Q: What surface of the target does this binder cover?

A: The target is nitrate reductase, possibly just one domain of it, and the binder is a nanobody. It covers two helical stretches and the neighbouring strands and loops, where nonpolar side chains lie among charged ones. All the structures and binding changes here come from computation, not measurement.

Q: The target sequence is: MTARANPLARSGSTIVSKARLLKHWTRELLALREDEIVSVNEIACVQPDCPPKETVILVLSASGKTRQFSIHQALLDIERDDIVRAVAANPP

The starting nanobody is: QLQLVESGGGLVQAGGSMRLSCAASGSILRSLIGWHRQAPGKQRELVAAILRDVTVYDDSVKGRFTISRDNTKNTVYLQMNSLKVEDTAVYYCARIGSEYNDWYVYWGQGTQVTVSS

Predicted complex (target, then binder):
Amino acid sequence: MTARANPLARSGSTIVSKARLLKHWTRELLALREDEIVSVNEIACVQPDCPPKETVILVLSASGKTRQFSIHQALLDIERDDIVRAVAANPP
Amino acid sequence: QLQLVESGGGLVQAGGSMRLSCAASGSILRSLIGWHRQAPGKQRELVAAILRDVTVYDDSVKGRFTISRDNTKNTVYLQMNSLKVEDTAVYYCARIGSEYNDWYVYWGQGTQVTVSS
């Protein structure tokens, strides 16, 4: 029997693991190159009718162009579908 | 360059059904394909999108619209059921991508959907 702890047992560890997953999903879904940078940040959402937190995904291309996707959900609540929706809703 | 051609629009009574097609001139296997719509005097808005095995929908169409893809025909479909007058719009197919140093969107010409009461 493995008594291995759930890798999501600690909040800080869970947030780090989820942020890595969001970056991975973003890179995979958008077929990003190795020299493109993905940043994932959780910030306070100050707008009415917004959850207390929102997540911002920033993609910086090698050319210096950026794309920003705001998801009105806390980082831990975001799933792969949410990234696809954010990208689809904000075409260049 | 890549072309997208929408078809299947027209006039339909409220409560009816209609299927839109978006035929691409090239492979859509790994492309993000979306349906957007624009009603008169309104901004273009996302309706549904498909990328690989993921489908997403605007809340206003969930349960009524279904997006699907046929990779052998390079075609994306939007099945629209239980149509409402407020679904009246020009429907556009879009391909959104990020390839080698650039972000792009390719829009189709649009197909009119008119839902009469």

Numbering runs sequentially along each chain, without an antibody scheme. Each round is compared with the reference, the best design so far. If the binder carried Y to A at position 100 and Y to F at position 104, would binding get stronger?

A: No, it is predicted to weaken. In the binder's CDR3 loop, position 100 has no stable target contact and position 104 only grazes target P92, before and after. Elsewhere, binder Y57 gains a backbone hydrogen bond to target R85, while binder W103 loses target F69. The cost may be indirect.

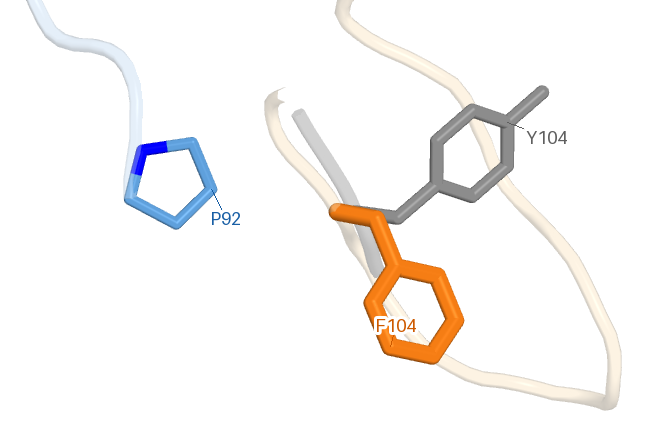
Y to F at position 104 beside target P92, with the old side chain gray, the new one orange and target residues blue. Here and below, any dashes link polar atoms that lie close in one sampled model; the description keeps to bonds found in a majority of the models.

Q: I'm thinking about W to Y at position 103. Worth it?

A: Probably not; predicted binding falls sharply. In CDR3, W103 rests against target L30, V59, R67, F69 and P92. The tyrosine variant cannot be placed reliably, which suggests that this largely nonpolar patch is an anchor.

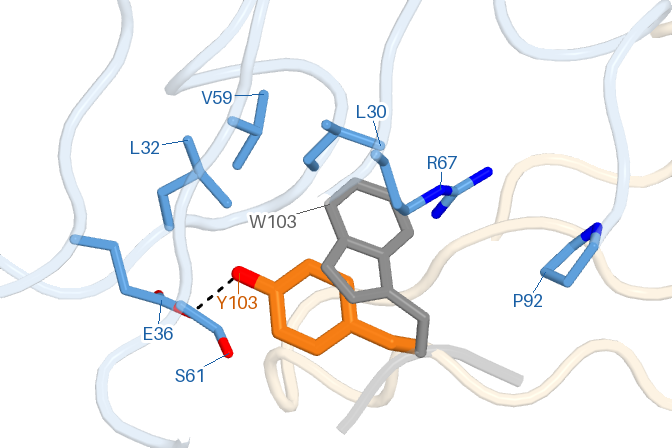
W to Y at position 103, with target L30, V59, R67 and P92.

Q: Is L to Y at position 32, with Y to Q at position 104, neutral for binding?

A: No, it is predicted to be very detrimental. L32 in CDR1 meets target V87 and A88, whereas binder Y104 is peripheral. Tyrosine may crowd the helix, but the variant has no dependable pose to show this.

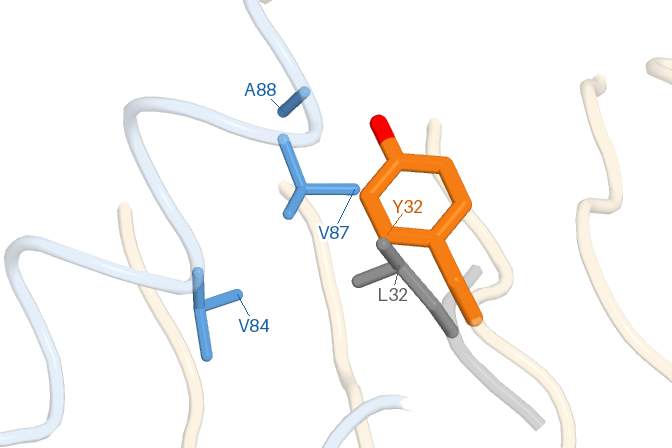
L to Y at position 32, with target V84, V87 and A88.

Q: Would D to W at position 53 and Y to W at position 104 strengthen binding?

A: No, it is expected to weaken greatly. D53 in CDR2 forms a salt bridge with target R80, which tryptophan cannot do. That loss may matter, though the new pose is uncertain and either substitution could be responsible.

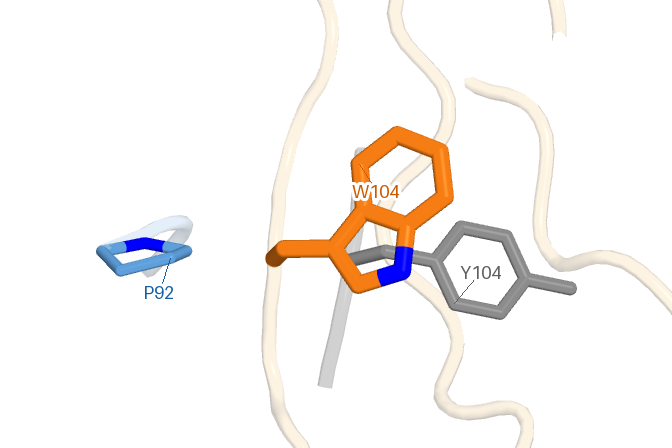
Y to W at position 104, beside target P92.

Q: Are L to V at position 51 and D to E at position 102 worth making?

A: Probably, yes. A gain is predicted, and both enter the reference. V51 in CDR2 touches target L29 and V84 just as leucine does. Binder D102 has a salt bridge to target K65, while E102 has no stable contact here, so the contacts don't explain the gain.

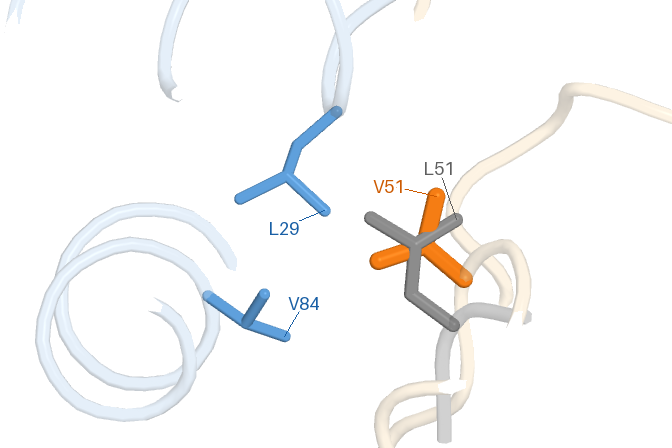
L to V at position 51, with target L29 and V84.

Q: Is N to Y at position 101, with W to E at position 103, a neutral change?

A: No, a large loss is predicted. Binder N101 hydrogen-bonds to target R33, and binder W103 lies against target L30, R67, F69, V87 and P92. No reliable pose emerges for the variant. Burying a carboxylate in that patch is plausibly costly.

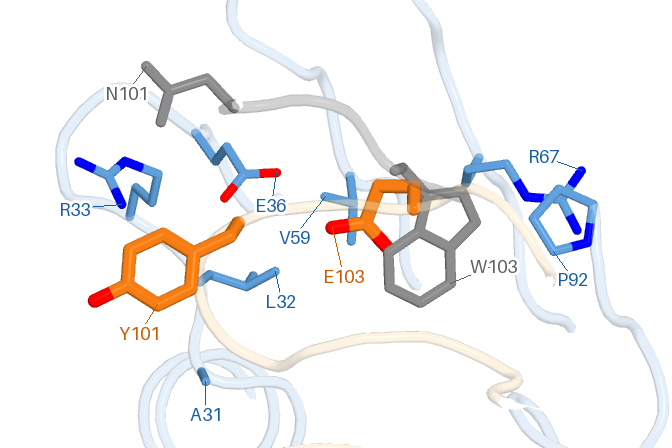
W to E at position 103 and N to Y at position 101, overlaid on the earlier pose near target R33, V59 and R67.

Q: If this reference carried W to Y at position 103, would it bind more strongly?

A: No, far more weakly, by prediction. Tyrosine meets target L32, V59 and R67 and hydrogen-bonds to target E36, but gives up target L30, F69, V87 and P92. Its hydroxyl may draw the ring toward polar partners.

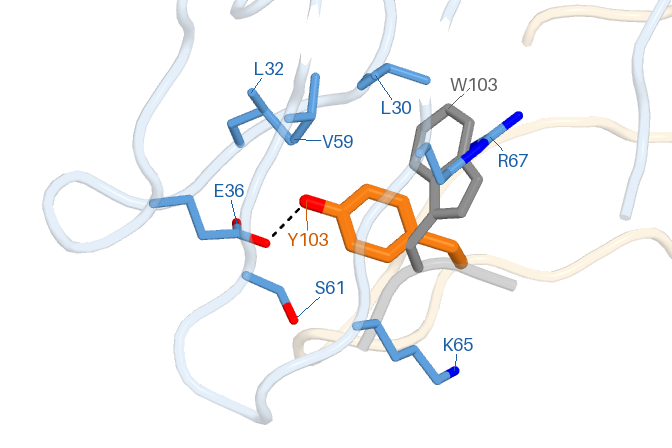
W to Y at position 103, with target L32, E36, V59 and R67.

Q: What about Y to F at position 57? Worth it?

A: Not for binding; little change is expected, and the reference stays. Either ring at this CDR2 position just brushes target R85, so the hydroxyl seems dispensable. Binder N101 gains contacts with target A62 and S63, without evident benefit.

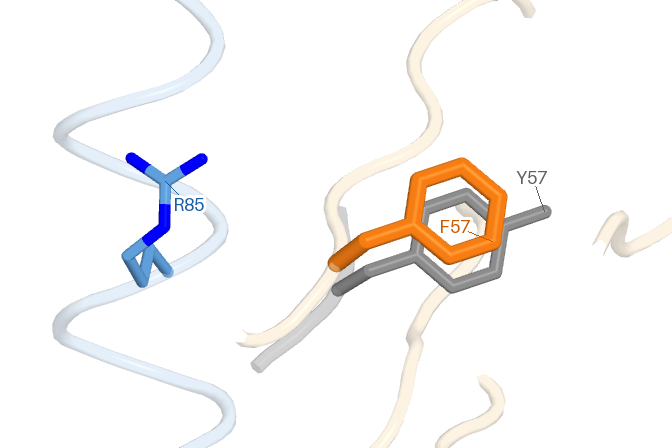
Y to F at position 57, beside target R85.

Q: Is L to Y at position 32 neutral when paired with Y to I at position 104?

A: No, computed binding drops steeply. Leucine's fit against target V87 and A88 gives way to an unresolved pose. Both variants with binder Y32 fare badly, hinting at limited room, although both also alter position 104.

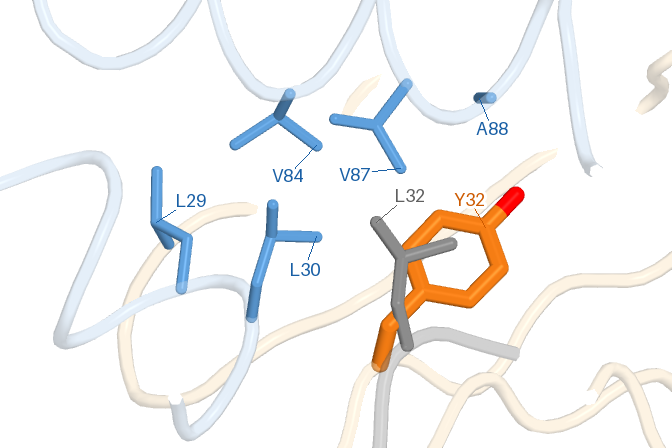
L to Y at position 32, with target L29, V87 and A88.

Q: Would R to F at position 30 make binding stronger?

A: No, predicted binding stays about the same, so the reference keeps R30. This CDR1 arginine skims target A31, and phenylalanine finds no lasting contact. A nonpolar ring presumably adds little without a surface to cover.

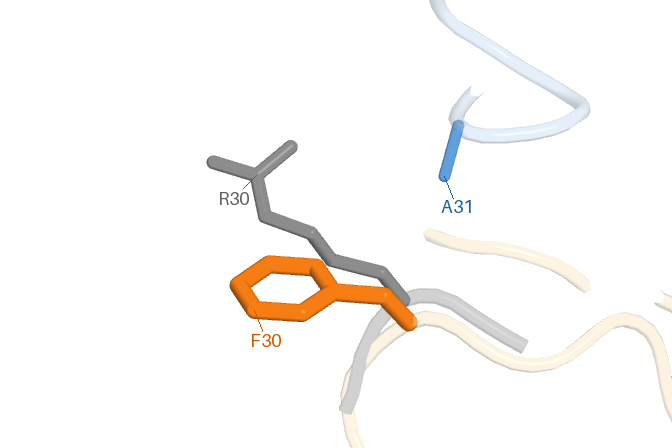
R to F at position 30, beside target A31.

Q: I'm considering V to Y at position 51 and S to R at position 98. Worthwhile?

A: Probably, yes. Binding is predicted to improve, and both are carried forward. Binder Y51 keeps valine's contacts with target L29 and V84. In CDR3, S98 has no stable partner, but the longer, positive R98 forms a salt bridge with target E36, lies against target A31 and hydrogen-bonds to its backbone.

Binder I96 also gains target P92, and binder W103 trades target F69 for target S61 and a hydrogen bond to the backbone of target L30. Arginine offers a plausible explanation, but neither substitution is tested alone.

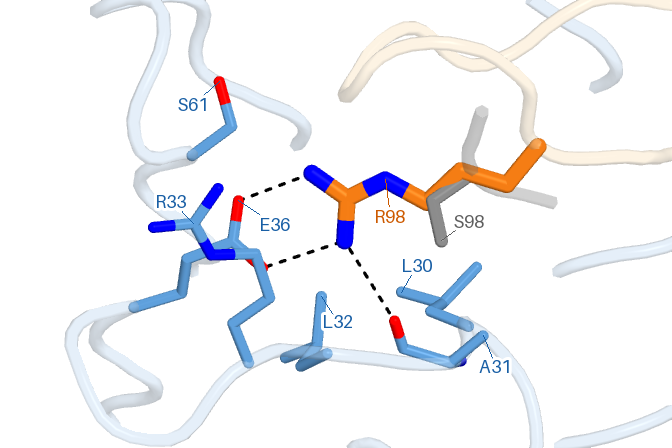
S to R at position 98, with target A31, R33 and E36.

Q: Are L to V at position 32 and V to G at position 105 neutral together?

A: No, they are predicted to be detrimental. The shorter binder V32 keeps target L29 and A88 but loses V87. In CDR3, V105 covers target P91 and P92, which glycine hardly reaches. A few new contacts elsewhere apparently fail to offset the lost nonpolar packing.

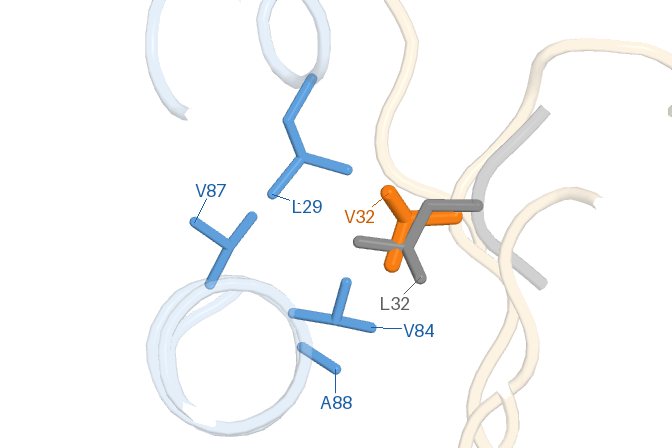
L to V at position 32, with target L29, V87 and A88.

Q: If the binder carried I to Q at position 96, would binding strengthen?

A: Yes, it is predicted to, and Q96 joins the reference. Isoleucine at this CDR3 position touches target A88, P91 and P92. Glutamine keeps the proline contacts and hydrogen-bonds to the backbone of target V87 and A88. Its amide probably satisfies carbonyls left exposed near the helix end.

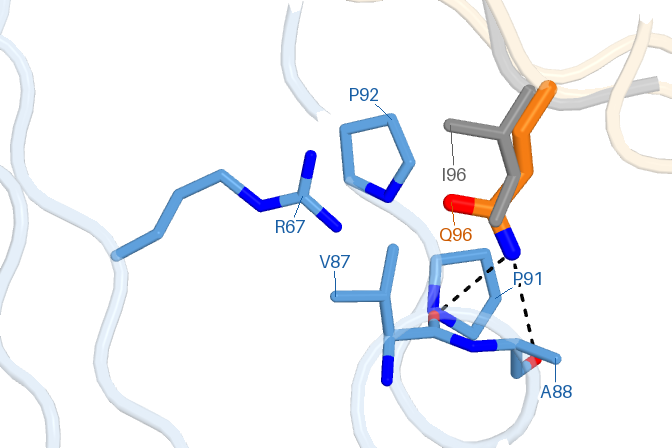
I to Q at position 96, with target V87, A88, P91 and P92.

Q: With that in place, is W to Y at position 103 worth it?

A: Probably not; a steep fall is predicted. Tryptophan now hydrogen-bonds to the backbone of target L30 and nestles among target L30, L32, V59, S61, R67 and P92. Tyrosine retains only P92, seemingly unable to settle in the pocket.

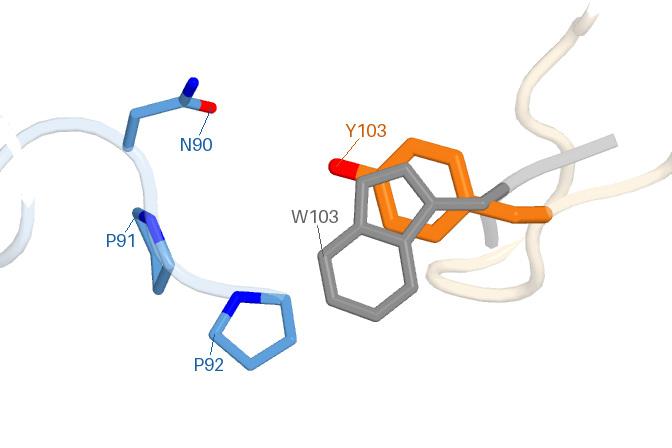
W to Y at position 103 near target N90, P91 and P92, with the old binder overlaid on the new pose.

Q: Is E to W at position 102, with W to V at position 103, neutral?

A: No, modelled binding is much worse, and the pose changes. The reference's E102 now has a salt bridge to target K65, which disappears along with W103's pocket contacts. Binder W102 instead lies on target P91 and P92, and both new residues make backbone hydrogen bonds with target T66. A neighbouring tryptophan apparently cannot replace the ring at 103.

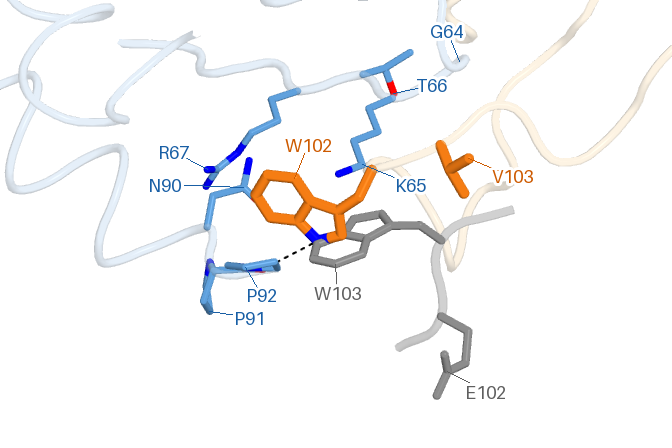
E to W at position 102 and W to V at position 103 near target K65, T66 and P92, with the old binder overlaid on the new pose.

Q: Would W to F at position 103 and Y to K at position 104 tighten binding?

A: No, it is expected to stay about level, and the reference stands. Phenylalanine loses tryptophan's hydrogen bond but meets target L30, V87 and P92. Binder K104, like tyrosine, only grazes target P92. Binder R98 also comes near the similarly charged target R33.

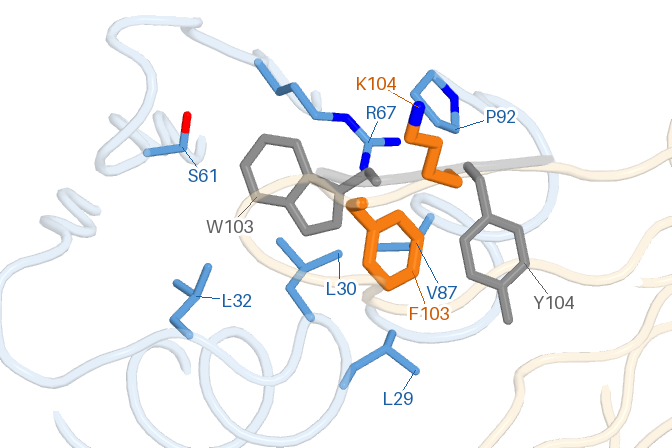
W to F at position 103 and Y to K at position 104, with target L30, V87 and P92.

Q: How about N to G at position 101 with W to F at position 103? Worth it?

A: Not for binding; no real change is predicted, so neither is kept. Either residue at 101 scarcely reaches target R33. Phenylalanine retains target L30, L32, R67 and P92. Its tolerance in both pairings suggests that tyrosine's problem is the hydroxyl rather than the smaller ring.

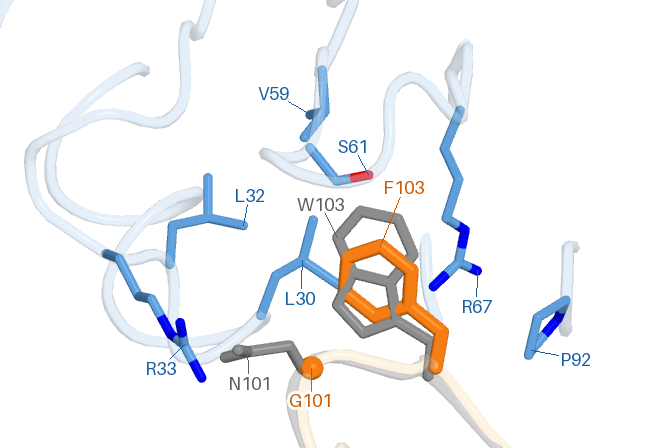
N to G at position 101 and W to F at position 103, with target L30, R33, R67 and P92.

Q: Is V to R at position 56, with W to E at position 103, neutral?

A: No, predicted binding is far weaker, with no trustworthy pose. V56 in CDR2 sits against target D81, V84 and R85. Arginine might crowd that helix or repel target R85, but replacing the pocket's aromatic ring with glutamate could explain the loss by itself.

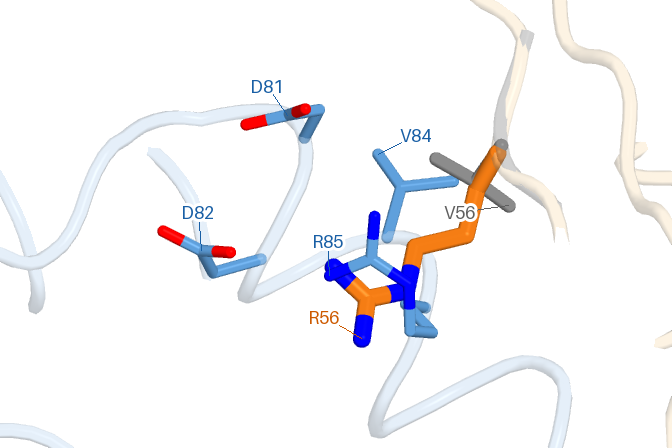
V to R at position 56, overlaid on the earlier pose near target D81, V84 and R85.

Q: Which design comes out best overall?

A: The one carrying Y51, Q96, R98 and E102. It is predicted to bind far better than the start, with a confidently modelled interface.

Its sequence is: QLQLVESGGGLVQAGGSMRLSCAASGSILRSLIGWHRQAPGKQRELVAAIYRDVTVYDDSVKGRFTISRDNTKNTVYLQMNSLKVEDTAVYYCARQGREYNEWYVYWGQGTQVTVSS

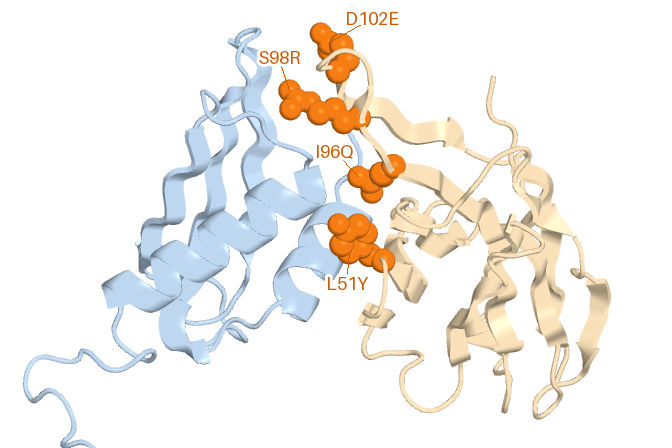
The final complex, with the target pale blue, the binder pale orange and side chains that differ from the start as orange spheres.

Q: What does this target want from a binder?

A: The predictions favor tryptophan at binder position 103, or phenylalanine, in the pocket around target L30, R67 and P92. They favor glutamine at 96 to bond with the helix backbone, and arginine at 98 reaching target E36, together with tyrosine at 51 against target L29 and V84.

In the favored design, the binder's L32, L46, V54 and V56 lay nonpolar side chains along the helix, and its V105 and W107 cover the terminal prolines. Its acidic D53 and E102 pair with target R80 and K65.

The predictions argue most clearly against tyrosine at 103. Paired substitutions also caution against glutamate or valine there, resizing binder L32, replacing D53, or trimming Y100 or V105. Phenylalanine at the binder's peripheral positions 30 and 57 offers no expected gain.